# Fitting a helical minibinder to a Streptomyces M41 peptidase domain

How do you hold on to a surface that mixes greasy side chains with charged ones, spread over helices, strands and loops? Covering a hydrophobic group usually pays, but covering a charge without offering it a partner is costly. That is the problem posed by our target, a peptidase M41 domain-containing protein from Streptomyces.

Here is the target: MTEPTEPFDLDSLPDTRVMQRSLLTVAQKREGLAFHEAAHALVGMTYGMSLARVRLIETEADGPAPGLIQTGATTWNPTWVAEFAFAVQCAAGPIAERRHLAEAGLLTADVAAQVAGDNDRDVAVATLARSGYELALSGPVPQGGATWDQVTERAREDVSALWPEVAALAEALLTADDLTITPADVLRLTGRPNPAPGTPPASPASE

And here is the starting binder, with 78 residues and three helices: MDKLVKMAKKLLNAAELLLNEASHFGFIMDKEEIRKKIELLSEYKELLEELPEEEDEEFDEVINYFETIFKIILEEFE

Every structure here is predicted, and every verdict on binding comes from computed scoring of those interfaces, not from measurement. We compare each mutant with the parent, meaning the best design so far.

## K10Y, L41W, Y44M and I72F

Our first mutant comes out behind in the prediction. In the parent, binder Lys10 touches target Leu10 and Leu13, binder Leu41 and Tyr44 share target Phe8, and binder Ile72 meets target Ile57. The new aromatic rings may crowd these sites, but the mutant cannot be placed reliably, so we cannot tell.

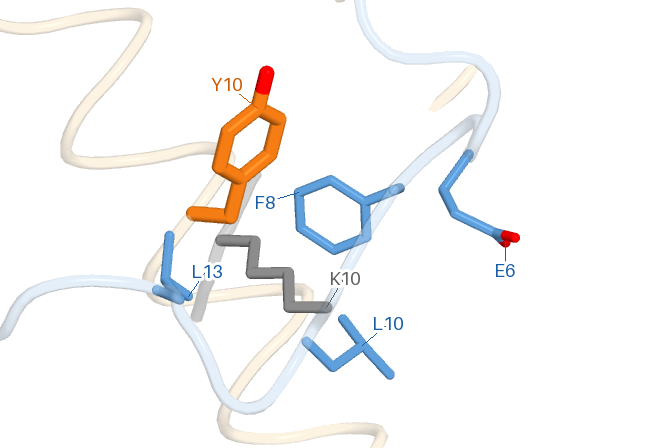
K10Y near target Phe8, Leu10 and Leu13, with the old side chain gray, the new one orange and target residues blue. Only one of the repeated predictions is pictured each time, with dashes for its possible hydrogen bonds; a bond that most other predictions lack is treated as absent in the text.

## F25M, E33D and E75V

These substitutions are predicted to be tolerated, leaving the parent in place. The binder's shorter Asp33 keeps the salt bridge to target Arg130. Its Met25, like the phenylalanine before it, only grazes the target, and its Val75 gives up a faint brush with target Arg53 and Arg55.

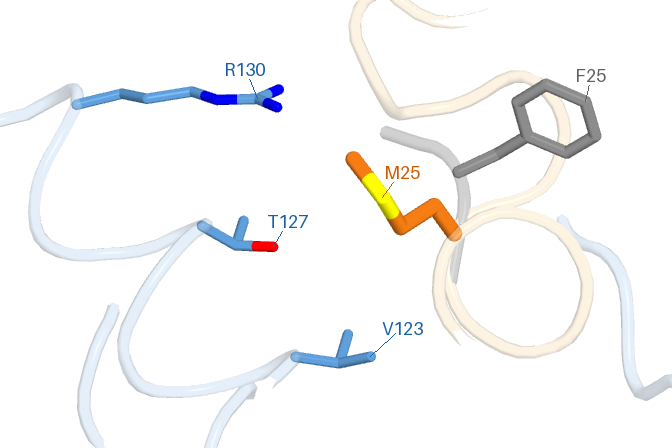
F25M near target Val123, Thr127 and Arg130, with the old binder overlaid on the new pose.

## L19F and E75R

This pair comes out ahead in the prediction and is carried forward. Binder Leu19 hardly reached target Thr71, whereas phenylalanine lies against both Thr71 and Ile57, plausibly filling space over the strands. The binder's new Arg75 hydrogen-bonds to target Thr59. Either substitution could account for the gain.

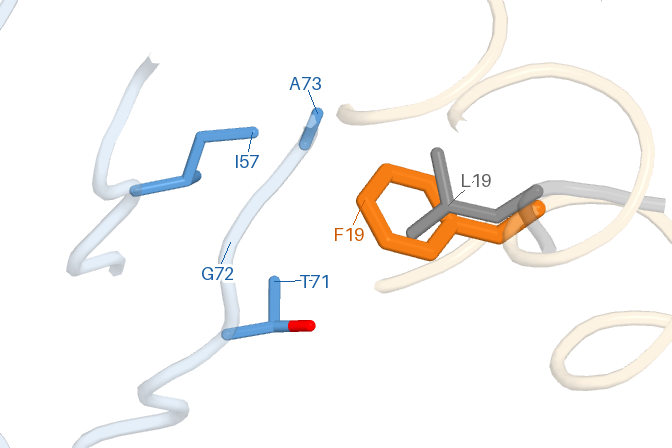
L19F beside target Ile57, Thr71, Gly72 and Ala73.

## L12I and T68V

The prediction puts this mutant behind. Binder Ile12 keeps leucine's target partners, Thr16, Val18 and Met19, while binder Val68 keeps Thr59 and Ile69 but loses Ala61. Elsewhere, binder Glu16 loses its hydrogen bond to target Thr16, and binder Phe19 leaves target Ile57. Even conservative substitutions, it seems, can disturb the wider fit.

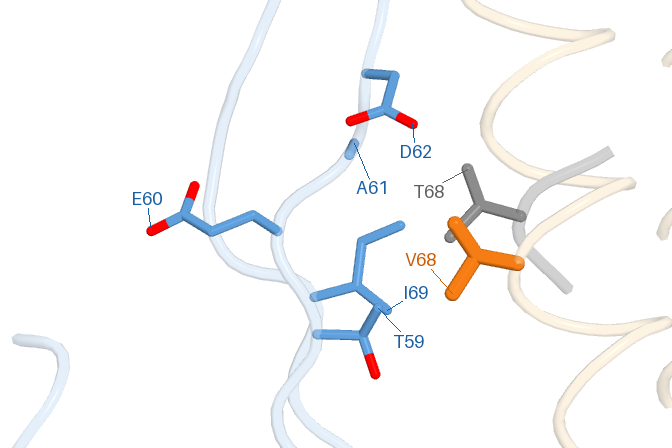
T68V beside target Thr59, Ala61 and Ile69.

## E16Q and E76D

Together, these are predicted to be damaging. In the parent, binder Glu16 hydrogen-bonds to target Thr16 and the Val18 backbone, and binder Glu76 forms salt bridges with target Arg53 and Arg55. Aspartate keeps the charge but may fall short of the arginines, although no trustworthy model of the complex emerges to show it.

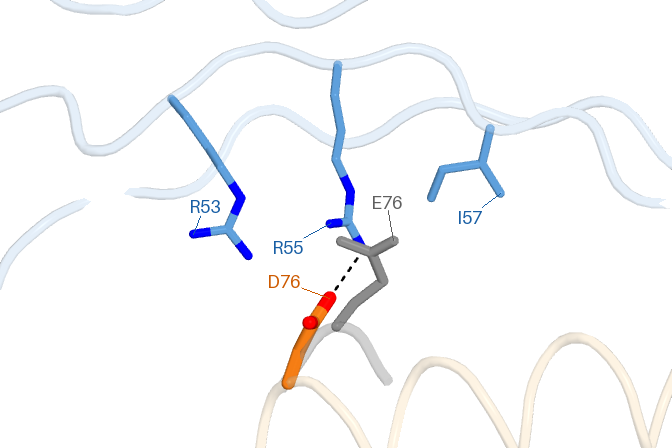
E76D near target Arg53, Arg55 and Ile57.

## E21I and E76D

This mutant falls far behind in the prediction. Binder Glu21 only skims target Val123 and Ala126, and the shortened acid at binder position 76 is again suspect. With the binding geometry unresolved, we cannot explain why this pairing costs more.

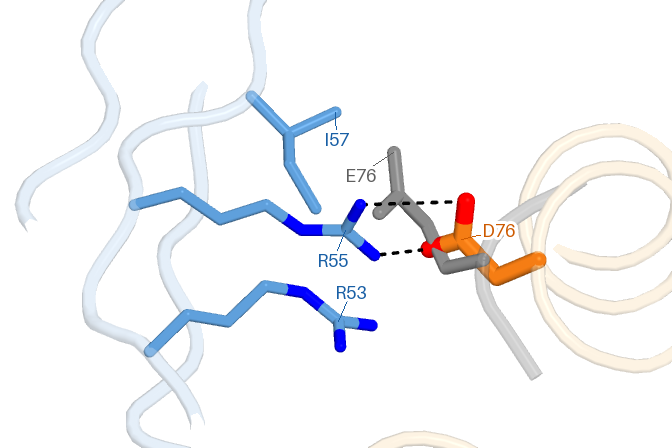
E76D in this mutant, with target Arg53, Arg55 and Ile57.

## E61Y and F77L

The predicted effect here is damaging. Binder Glu61 rests on target Met19, and binder Phe77 lightly touches target Ala73 and Thr75. The mutant's position is uncertain, and those modest contacts do not explain the loss.

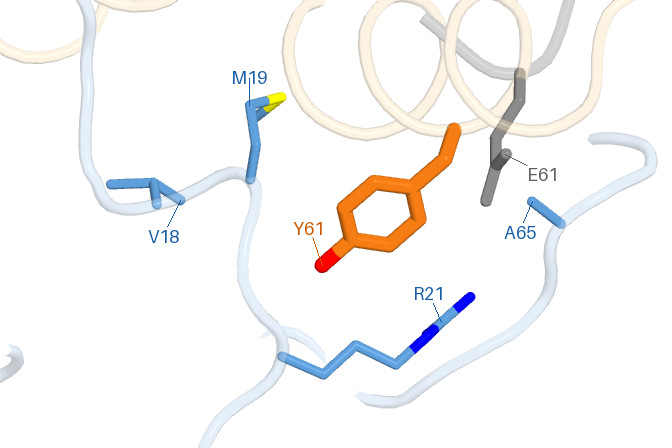
E61Y near target Val18, Met19, Arg21 and Ala65.

## I28F, L40V and E76H

These three come out behind in the prediction, with no dependable placement. The parent's Ile28 and Leu40 contact target Thr127 and Pro7, respectively. Histidine at binder position 76 removes the negative charge facing the target's arginines, which is one plausible cause.

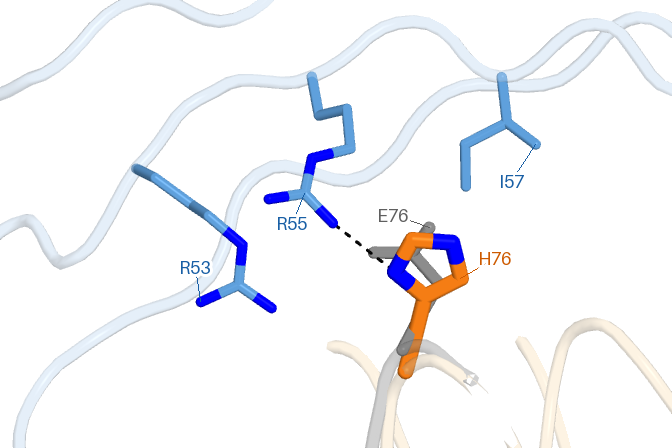
E76H near target Arg53, Arg55 and Ile57.

## L12M and L41K

The prediction finds this pair severely damaging. Binder Leu12 sits against target Val18 and Met19, and binder Leu41 against target Phe8. Lysine would bring a charge to that aromatic contact, though the model is too uncertain to separate its effect from methionine's.

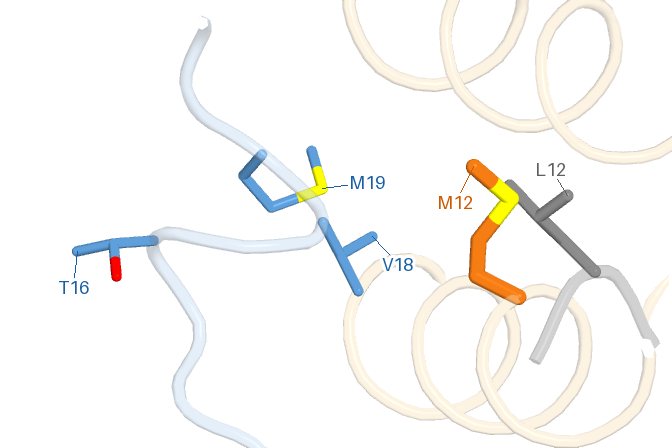
L12M near target Thr16, Val18 and Met19.

## V62F and K71M

This mutant comes out behind its parent in the prediction. Binder Val62 touches target Met19, where a ring may be too bulky, and methionine cannot replace the salt bridge from binder Lys71 to target Asp62. Both explanations are inferences, since no clear arrangement is found.

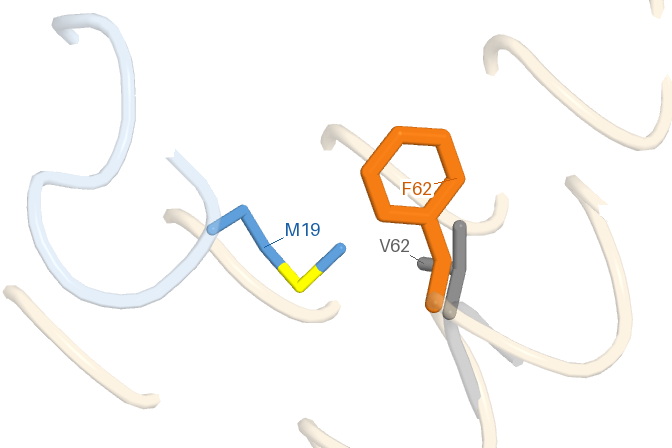
V62F beside target Met19.

## N20F, F27M, L51M and E76P

The combination is predicted to be damaging. In the parent binder, Asn20 grazes target Asn119 and Val123, Phe27 lies on target Pro78 and Thr79, and Leu51 has no stable partner. Proline removes Glu76's charge and may distort its helix, but we have no reliable complex to inspect.

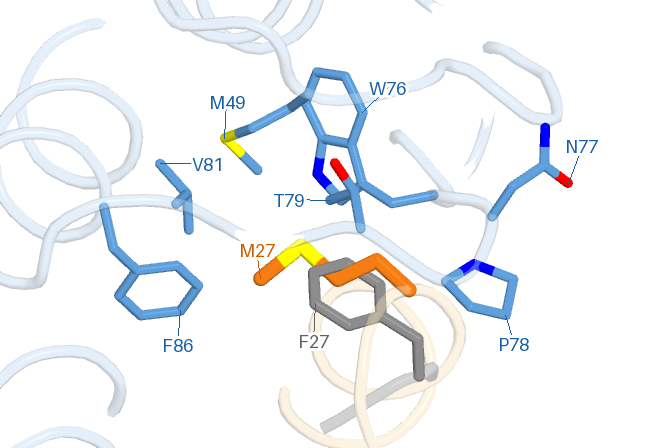
F27M near target Trp76, Pro78, Thr79 and Val81.

## L40Y and I69T

This mutant draws level in the prediction, so the parent stays. Binder Tyr40 extends leucine's contact with target Pro7 to Phe8 and Leu10, while binder Thr69 lets go of target Ile69. A gain and a loss in packing may be cancelling.

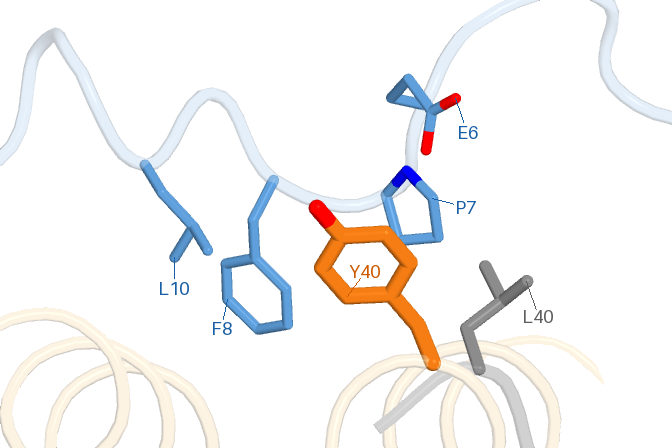
L40Y beside target Pro7, Phe8 and Leu10.

## L40P and L41A

Here the predicted damage is large, and the binder finds no convincing place on the target. The parent's leucines cover target Pro7 and Phe8. Alanine offers much less hydrophobic surface, and proline probably disrupts the second helix.

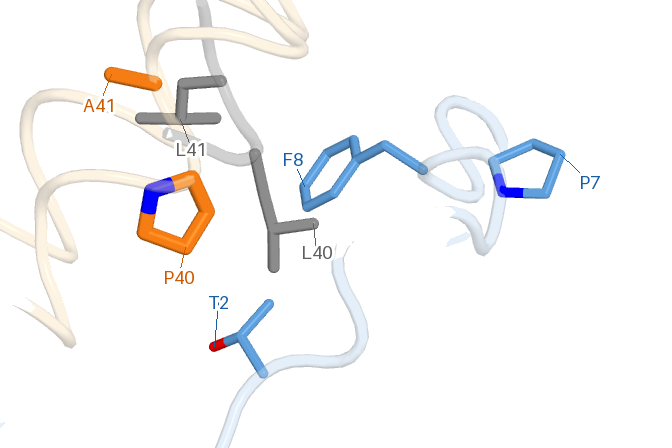
L40P and L41A near target Thr2, Pro7 and Phe8.

## N20L, F27Y and E67N

This set is predicted to be advantageous and gives us a new parent. Binder Leu20 settles on target Asn119 and Val123, which asparagine only grazed. The ring at binder position 27 shifts from target Pro78 and Thr79 to Val81, Phe86 and Thr127, and the tyrosine hydrogen-bonds to the Val81 backbone. Binder position 67 stays clear of the target, so the other sites are likelier sources of the gain.

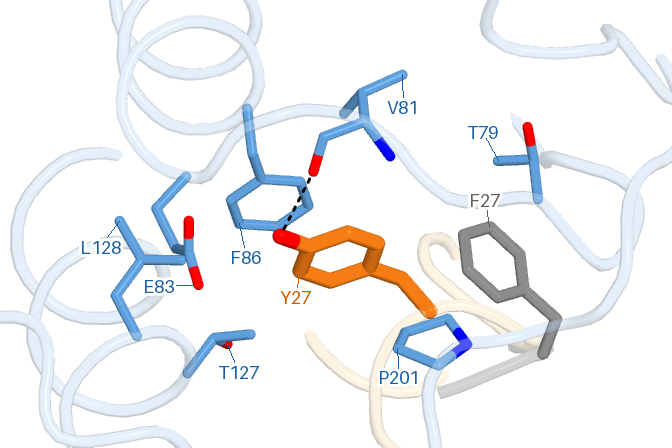
F27Y near target Val81, Phe86 and Thr127, with the old binder overlaid on the new pose.

## L18F, L20T, D60N and E61Y

The prediction places this mutant far ahead, and we keep all four substitutions. Binder Thr20 adds target Asp120 to leucine's contacts, perhaps suiting that polar neighborhood. Binder Tyr61 trades target Met19 for Arg21 while keeping Ala65 and Pro66, all plausible partners for a ring. Binder positions 18 and 60 make no lasting contact. Recall that E61Y lost alongside F77L in an earlier parent: a group's verdict need not apply to each member.

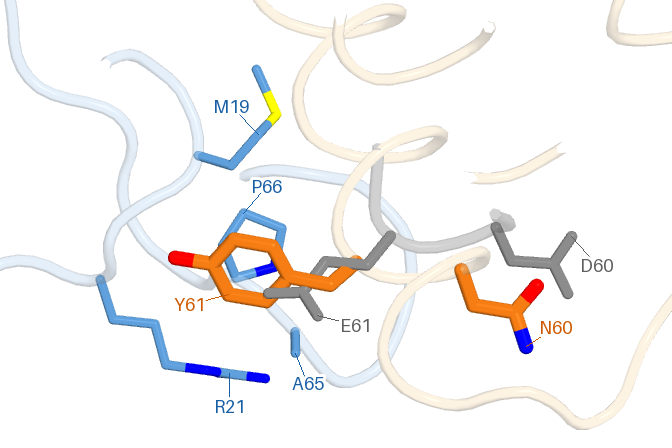
E61Y and D60N near target Met19, Arg21, Ala65 and Pro66.

## H24Q and F25V

These are predicted to be advantageous, and both go forward. Binder His24 leaned on target His40, Phe86 and Cys90 and hydrogen-bonded to Gln89 and Asp120. Glutamine instead hydrogen-bonds to His40 and Gln89, while binder Val25 keeps phenylalanine's contacts with target Phe86 and Thr127. Slimmer side chains may simply fit better here.

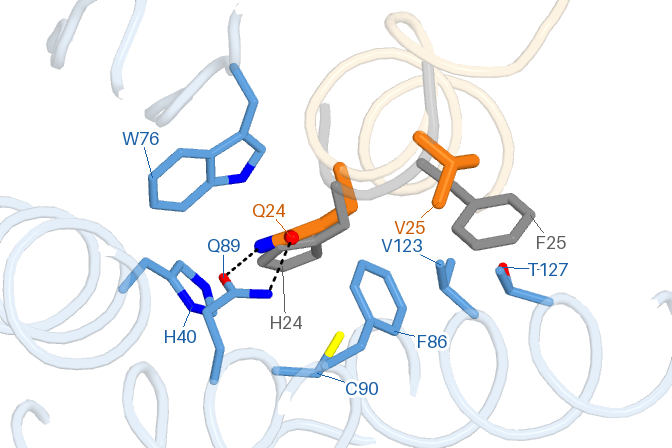
H24Q and F25V near target His40, Phe86, Gln89 and Thr127.

## I28L and N64S

Both together are predicted to be tolerated, without displacing the parent. Binder Leu28 touches target Pro200, as isoleucine did. Binder Ser64 keeps asparagine's hydrogen bond to the target's Ala65 backbone, loses the one to Asp62, and adds packing on Gly63 and Ala65, apparently an even trade.

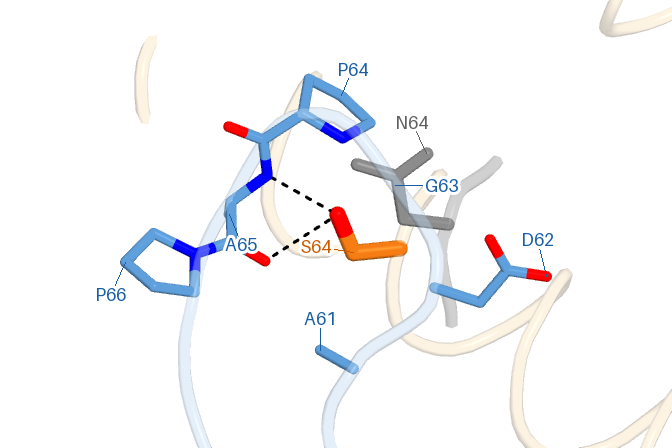
N64S beside target Asp62, Gly63 and Ala65.

## What the target asks of a binder

The best design carries L18F, L19F, N20T, H24Q, F25V, F27Y, D60N, E61Y, E67N and E75R. It comes out far ahead of the start in the prediction, with a confidently modelled interface.

Its sequence is: MDKLVKMAKKLLNAAELFFTEASQVGYIMDKEEIRKKIELLSEYKELLEELPEEEDEEFNYVINYFNTIFKIILREFE

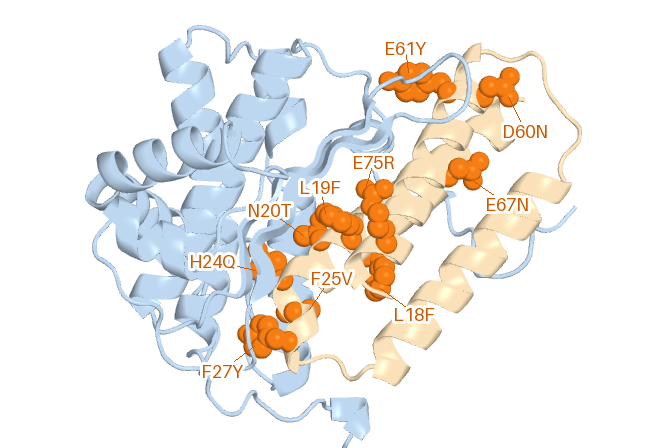
The final complex, with the target pale blue, the binder pale orange and side chains that differ from the start as orange spheres.

Remembering that no substitution was tested alone, what do the predictions favor? On the binder's first helix, they favor an aromatic Phe19 over target Ile57 and Thr71, a compact Thr20 by target Asn119 and Val123, a hydrogen-bonding Gln24 for target His40 and Gln89, and a hydrophobic Val25 on target Phe86. Binder Tyr27 supplies another ring, which ends up against target Trp76, Pro78 and Thr79.

On the second helix, they favor an acid at position 33 for target Arg130 and hydrophobic bulk toward target Pro7 and Phe8. On the third, they favor Tyr61 against target Arg21 and Pro66, Arg75 reaching target Thr59, and a full-length Glu76 for target Arg53 and Arg55.

The predictions argue against shortening or neutralizing the binder's Glu76, replacing its Leu12 or Leu41, or putting proline into its helices: every mutant that does so falls behind.